The target is the ubiquitin-like domain of RanBP-type and C3HC4-type zinc finger-containing protein 1 from zebrafish (Danio rerio). Every structure and every binding outcome described here was computed, not measured in a laboratory.

Target sequence: LAVVVEDASSSCCVSVKVFPHSTIGALKQQVFSDYGFHPRVQRWVIGQSLCSDHRSLASYGVQRDGDTAFLYLISAR

Starting binder, a nanobody numbered sequentially along the chain: DVQLQASGGGSVQAGGSLRLSCVASQNISNILVLGWYRQVPGSQRERVALILGGETDLAGSVEGRFTISRDNAKNSIYLQMNNLKPEDSAVYYCRALGSREYWGQGTQVTVSS

Computed backbone of the complex, before any changes:
């Protein structure tokens, strides 16, 4: 999964290994473990959908390779 | 294709206010991600304000001073900038991310002390 990550000062593209049956919540935890971004500041956009934590990556059309997702890092509460 | 036209920039003294406007050539009601970004020559473009679905987010440096909004009836995005500081001087760009990424041409904001 190619992920375009944007915070307030930069953007970059990273590859994240994912399983299509995993939830968005699980993906947020994986990214927190790997990159240190707390799930509460993560906002995932796949296609034209703002993703819900309880839904799977497959429900947003994510397969194994070639898909792109956007990760917006917002301000903490 | 969506075209974005930014306006409202200008010169103002510190403590002043400006309202930036960005008019889209097509309906923007279905666009999930809208934002304002700024760039000072020699630096990376900085995200200033974001509308993401029904949620808004402001950069820490402008929180409490700037407000982002949109008016779907006018196909417009606004940035209200209050209590401006010299550090806010930059070219401001609006952005819409629909099926493709669209950028405005930029509008210069200059804040003198």

The first mutant, L32D+V33I+L52Q, was predicted to bind far more weakly than the parent sequence, which was kept. In the parent, L32 in CDR1 (the first of the three binding loops) rested against the target's V45, S49 and L50, V33 touched Y72, and L52 in CDR2 covered R43, L50 and Y72. The model could not place the mutant reliably, so its new contacts are unknown. A likely reason is that D32 and Q52 put polar groups where greasy side chains had been, though the three mutations cannot be separated.

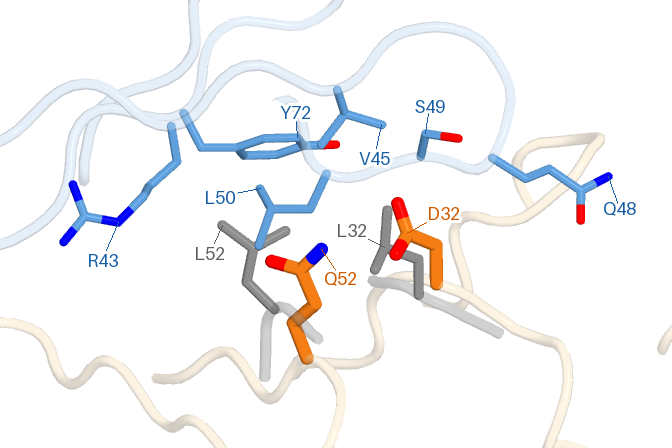
L32D and L52Q laid onto the parent's pose, with the old side chains gray, the new ones orange and target residues including V45, L50 and Y72 blue. Only one of the repeated predictions is pictured each time, with dashes for its possible hydrogen bonds; a bond that most other predictions lack is treated as absent in the text.

L32E+E55Q+D57W came next, and it too fell far behind the parent sequence in the prediction, so the parent stayed. Before the change, E55 in CDR2 formed a salt bridge with the target's R43, while D57 hydrogen-bonded to S75 and lay against I74 and S75. No dependable pose was found for the mutant. Glutamine carries no charge, so losing the pairing with R43 may have contributed, alongside the changes at 32 and 57.

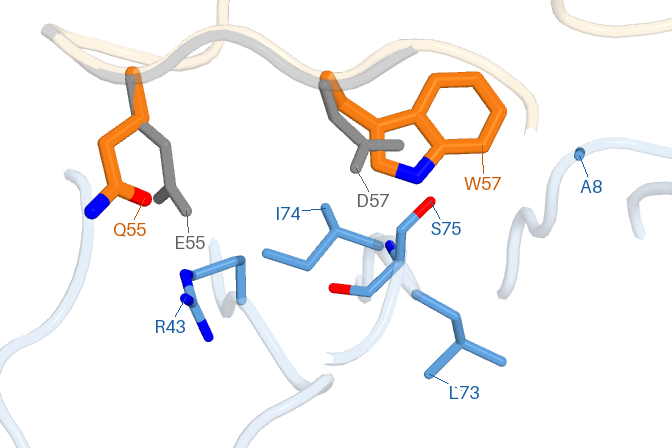
E55Q and D57W laid onto the parent's pose, near target residues R43, I74 and S75.

The single mutation L58Y, in CDR2, left predicted binding about the same, and the parent sequence was retained. L58 met the target through its backbone, which hydrogen-bonded to S75, and Y58 kept that bond. The side chain could probably change at little cost because the contact did not depend on it.

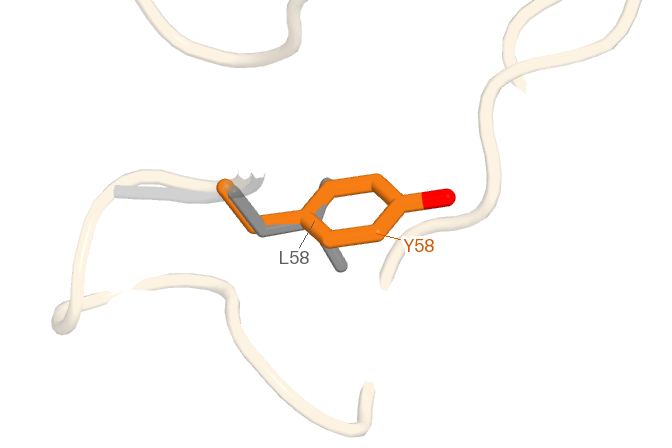
L58Y, with no target residue close enough to be drawn.

With D57T alone, the mutant was less likely to bind, by the model, and the parent sequence stood. D57 had hydrogen-bonded to both the side chain and the backbone of the target's S75; T57 kept only a faint contact with I74. Two neighboring contacts also disappeared: R47 against D7, and the backbone bond from L58 to S75. Threonine is uncharged and seems a poor substitute for aspartate here.

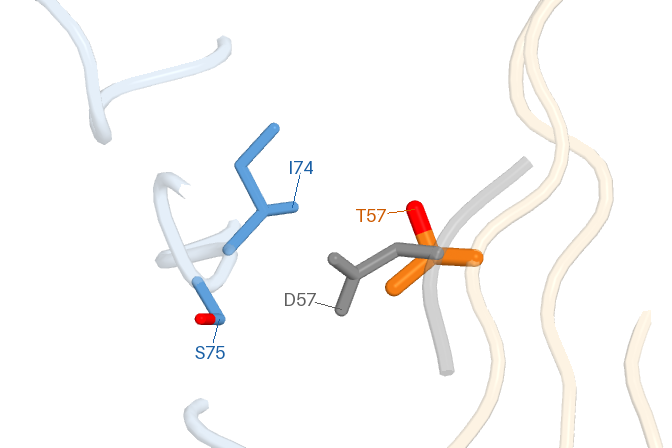
D57T beside target residues I74 and S75.

L32P was predicted to bind more tightly than the parent sequence, and it became the new parent. P32 still touched V45 but exchanged S49 and L50 for Q48. Elsewhere, L97 in CDR3 reached Y72 and the backbone of S99 gained a hydrogen bond to Q48, while L50 of the binder lost its contact with Y72. Proline is nonpolar, like leucine, but more rigid, which may have helped this loop settle.

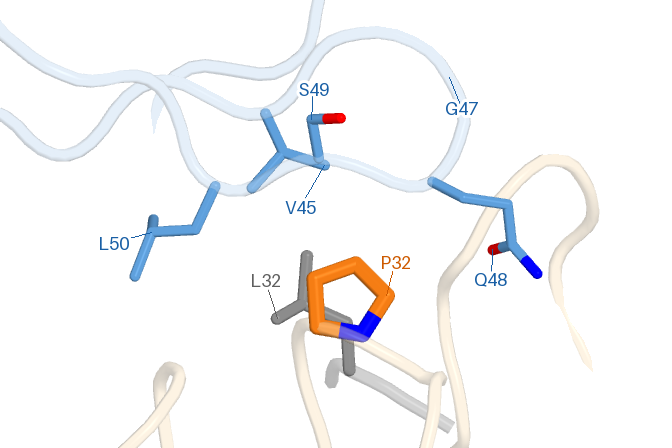
L32P near target residues V45, Q48, S49 and L50.

Next, L52D+S99K was tested against the P32 parent. It came out far behind in the prediction and was not carried forward. L52 had been in contact with R43 and Y72, and S99 with Q48, partly through its backbone. The mutant had no trustworthy pose. Aspartate would place a charge where a greasy side chain had met the ring of Y72, a plausible problem, but the effect of S99K cannot be told apart from it.

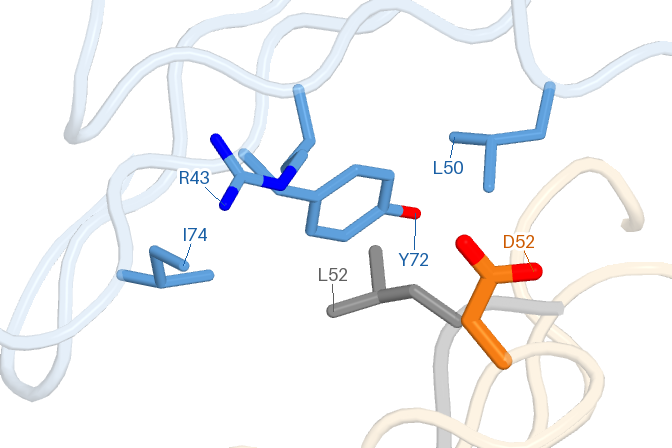
L52D laid onto the parent's pose, near target residues R43, L50 and Y72.

P32L+S99A restored the original leucine at 32 and trimmed S99 to alanine. This mutant was predicted to bind more weakly, so the parent sequence kept P32 and S99. L32 recovered its contacts with V45, S49 and L50, and binder L50 touched Y72 again. In exchange, A99 only grazed Q48, without the backbone hydrogen bond, and L97 lost Y72. More greasy contact at 32 evidently did not make up for the rest, though which mutation cost more is unclear.

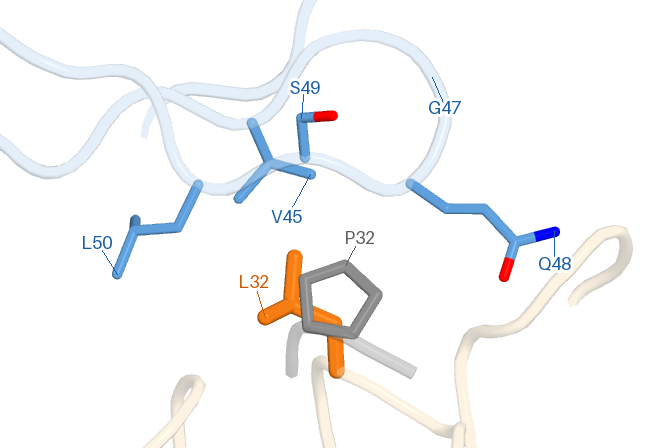
P32L near target residues V45, Q48, S49 and L50.

V33L+L50V+G53N came out ahead of the parent sequence in the prediction and replaced it. L33 touched F70 as well as Y72, V50 made firmer contact with Y72 than L50 had, and N53 lay against the target's L50. P32 added S49, and R47, a framework residue outside the loops, gained a hydrogen bond to Y72. There were losses too: R47's bond to the backbone of E6, L58's backbone bond to S75, and L97's contact with Y72. The closer fit around the aromatic pair F70 and Y72 may explain the gain, but the three mutations came as a set.

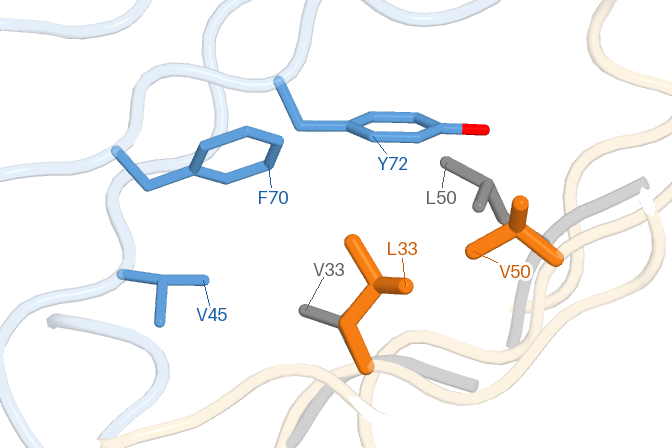
V33L and L50V beside target residues V45, F70 and Y72.

V50T+L52F+S99R was then made from that new parent. By the model it was far less likely to bind, and the parent sequence was kept. V50 had met Y72, L52 had covered R43, L50 and Y72, and the backbone of S99 had bonded to G47 and Q48. None of the replacements could be placed with confidence. Threonine is more polar than valine, phenylalanine bulkier than leucine, and arginine much larger than serine; any of these could have done the harm.

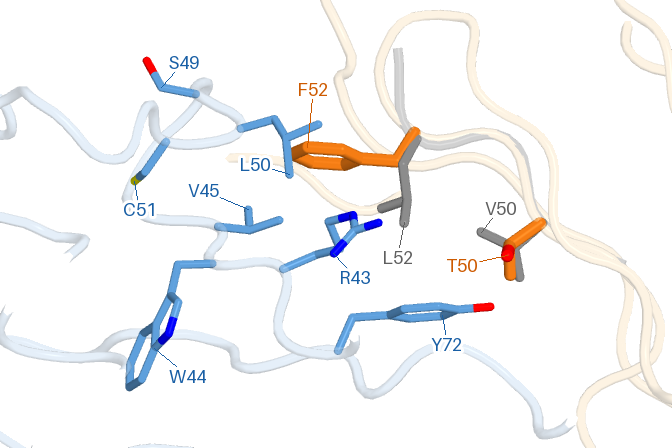
V50T and L52F laid onto the parent's pose, near target residues R43, L50 and Y72.

P32L returned, this time alone. It was predicted to bind far more weakly than the parent sequence, so P32 stayed. Proline had been touching V45, Q48, S49 and L50, and the leucine version had no reliable pose. Because nothing else changed, this mutant isolates the preference: in this background, the model clearly favored proline over leucine, even though both are nonpolar.

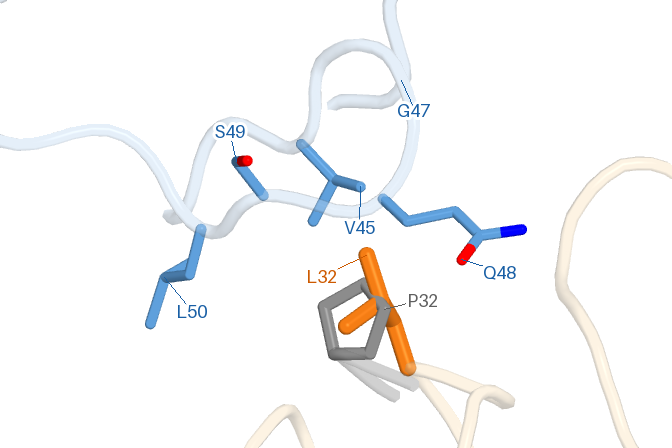
P32L near target residues V45, Q48, S49 and L50.

The N30H+L52I mutant also fell far behind in the prediction, leaving the parent sequence in place. On its own terms each mutation looked harmless: H30 gained a hydrogen bond to Q48, which N30 had only brushed, and I52 still touched R43, L50 and Y72. The damage appeared nearby, where P32 lost S49 and L50 and the backbone of S99 lost its bond to Q48. Perhaps the larger histidine disturbed its neighbors, but the contacts do not fully explain so large a drop.

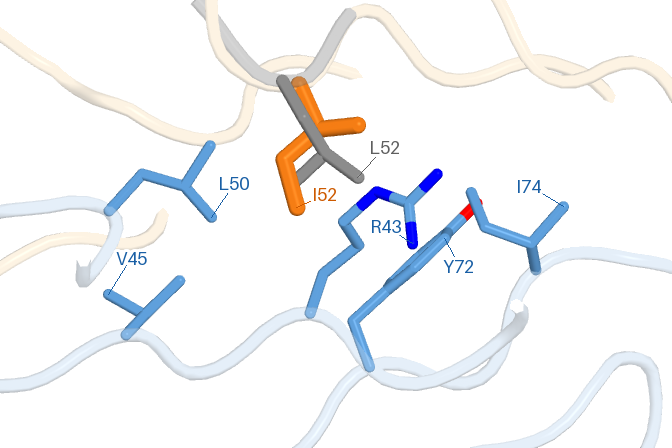
L52I near target residues R43, L50 and Y72.

L33I+N53G was predicted to bind more tightly than the parent sequence and became the new parent. I33 kept F70 and Y72 and added V45. G53, the original residue at that position, barely met the target's L50, and L52 lost L50 as well. Meanwhile, R47 gained hydrogen bonds to the backbones of E6 and D7. Isoleucine is greasy enough to suit V45, F70 and Y72, which may account for the gain, although the return to glycine was not tested separately.

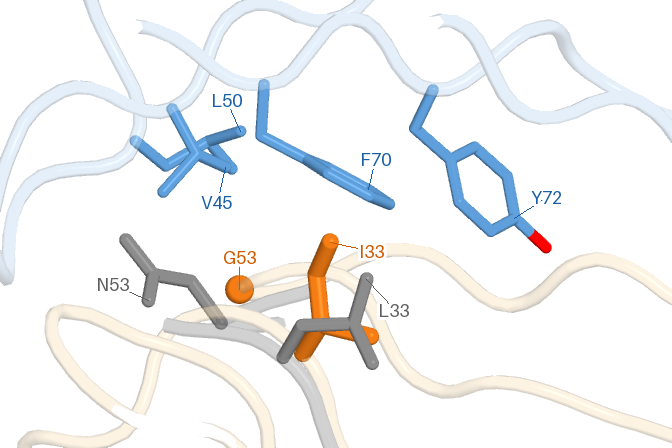
L33I and N53G near target residues V45, L50, F70 and Y72.

D57L+L97I, made from the I33 parent, was far less likely to bind, by the model; the parent sequence remained. D57 had by now hydrogen-bonded to Y72 as well as S75, and had lain against I74, while L97 had rested on F70. The mutant could not be placed reliably. Leucine cannot make the side-chain hydrogen bonds that aspartate made, a likely cost, with L97I an untested partner.

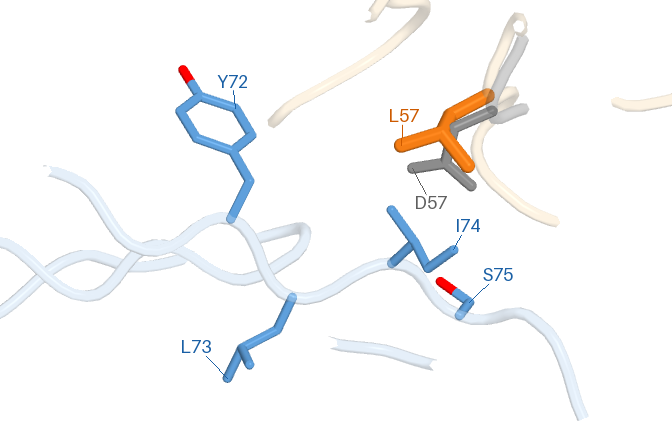
D57L near target residues Y72, I74 and S75.

A similar pair, D57V+L97V, also came out far behind in the prediction, and the parent sequence was unchanged. The same contacts were at stake, D57 with Y72, I74 and S75 and L97 with F70, and again no dependable pose emerged. Valine, like leucine, is nonpolar and cannot replace aspartate's hydrogen bonds, though the shortened side chain at 97 may have mattered too.

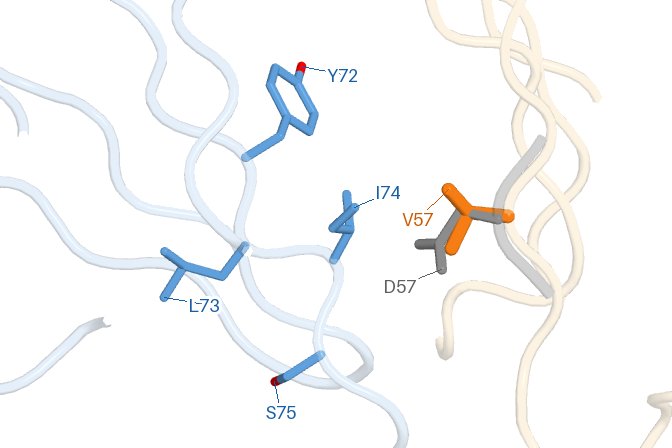
D57V near target residues Y72, I74 and S75.

In D57T+L58I, threonine was tried at 57 again, now with isoleucine beside it. Predicted binding was far weaker, and the parent sequence held. L58 had only skimmed S75, so the loss of D57's bonds to Y72 and S75 seems the likelier cause, in keeping with the earlier D57T result. Without a reliable pose, that remains an inference.

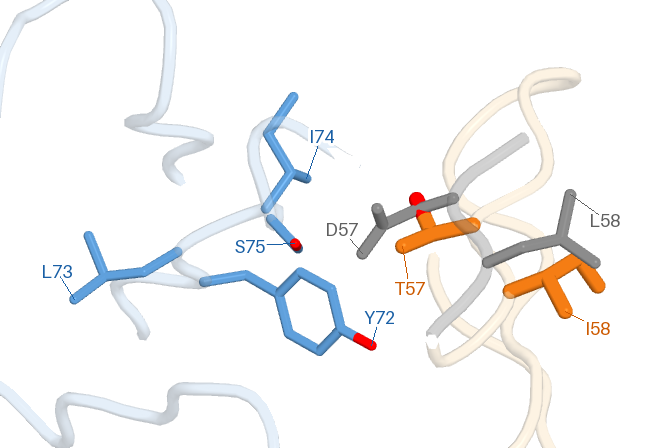
D57T and L58I near target residues Y72, I74 and S75.

I31E+L58K+L97W was predicted to bind far more weakly than the parent sequence, which was kept. E31 gained a hydrogen bond to Q48, K58 still only skimmed S75, and W97 still rested on F70. Yet P32 lost L50, the backbone of S99 lost Q48, and the salt bridge between the binder's E63 and the target's R77 broke. The bulk of tryptophan may have shifted the binder, but the contacts do not show which mutation was responsible.

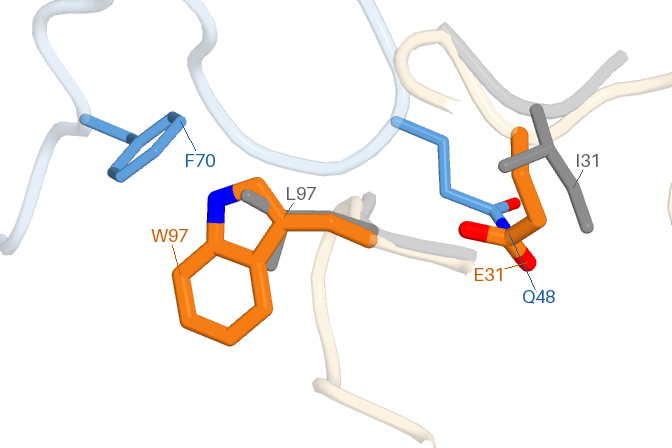
I31E and L97W near target residues Q48 and F70.

The best design overall was therefore the I33 parent, which differs from the starting binder by L32P, V33I and L50V and is predicted to bind far more tightly than it: DVQLQASGGGSVQAGGSLRLSCVASQNISNIPILGWYRQVPGSQRERVAVILGGETDLAGSVEGRFTISRDNAKNSIYLQMNNLKPEDSAVYYCRALGSREYWGQGTQVTVSS

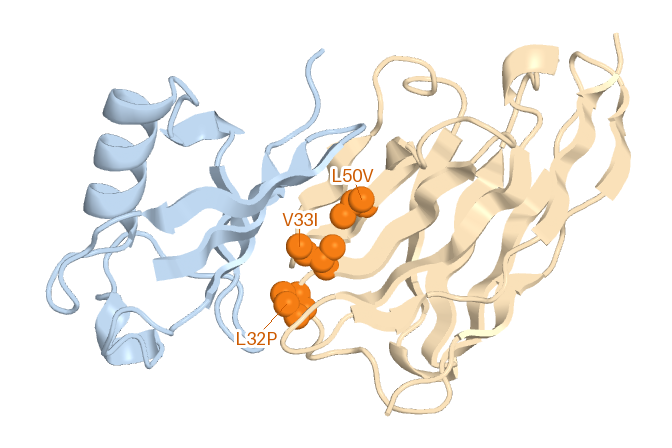
The whole final complex, with the target pale blue, the binder pale orange and the side chains that differ from the start shown as orange spheres.

For this target, the predictions favor a greasy center ringed by polar and charged contacts. At 32, proline is the best supported choice: leucine did worse even as a lone change, and the mutants with acids there fared badly, though in company. At 33, a branched or greasy side chain suits V45, F70 and Y72. Isoleucine sits in the best design, and its presence in the failed first mutant does not count against it, since D32 and Q52 were there too. Valine at 50 meets Y72. Leucine is the safest choice at 52, where every replacement failed, always alongside other mutations.

Around that center, D57 should stay acidic to hold S75 and Y72; threonine alone weakened predicted binding, and leucine, valine and tryptophan failed in combinations. E55 facing R43, E63 facing R77, and R47 and R95 facing E6 supply matching charges worth keeping. Position 58 tolerated tyrosine. L97 against F70 and a small serine at 99 are sensible to retain, but no mutation at either was tested alone. What to avoid, on these predictions, is polar or charged side chains in the greasy center, greasy ones at 57, and judging a mutation by its own contacts without checking what its neighbors lose.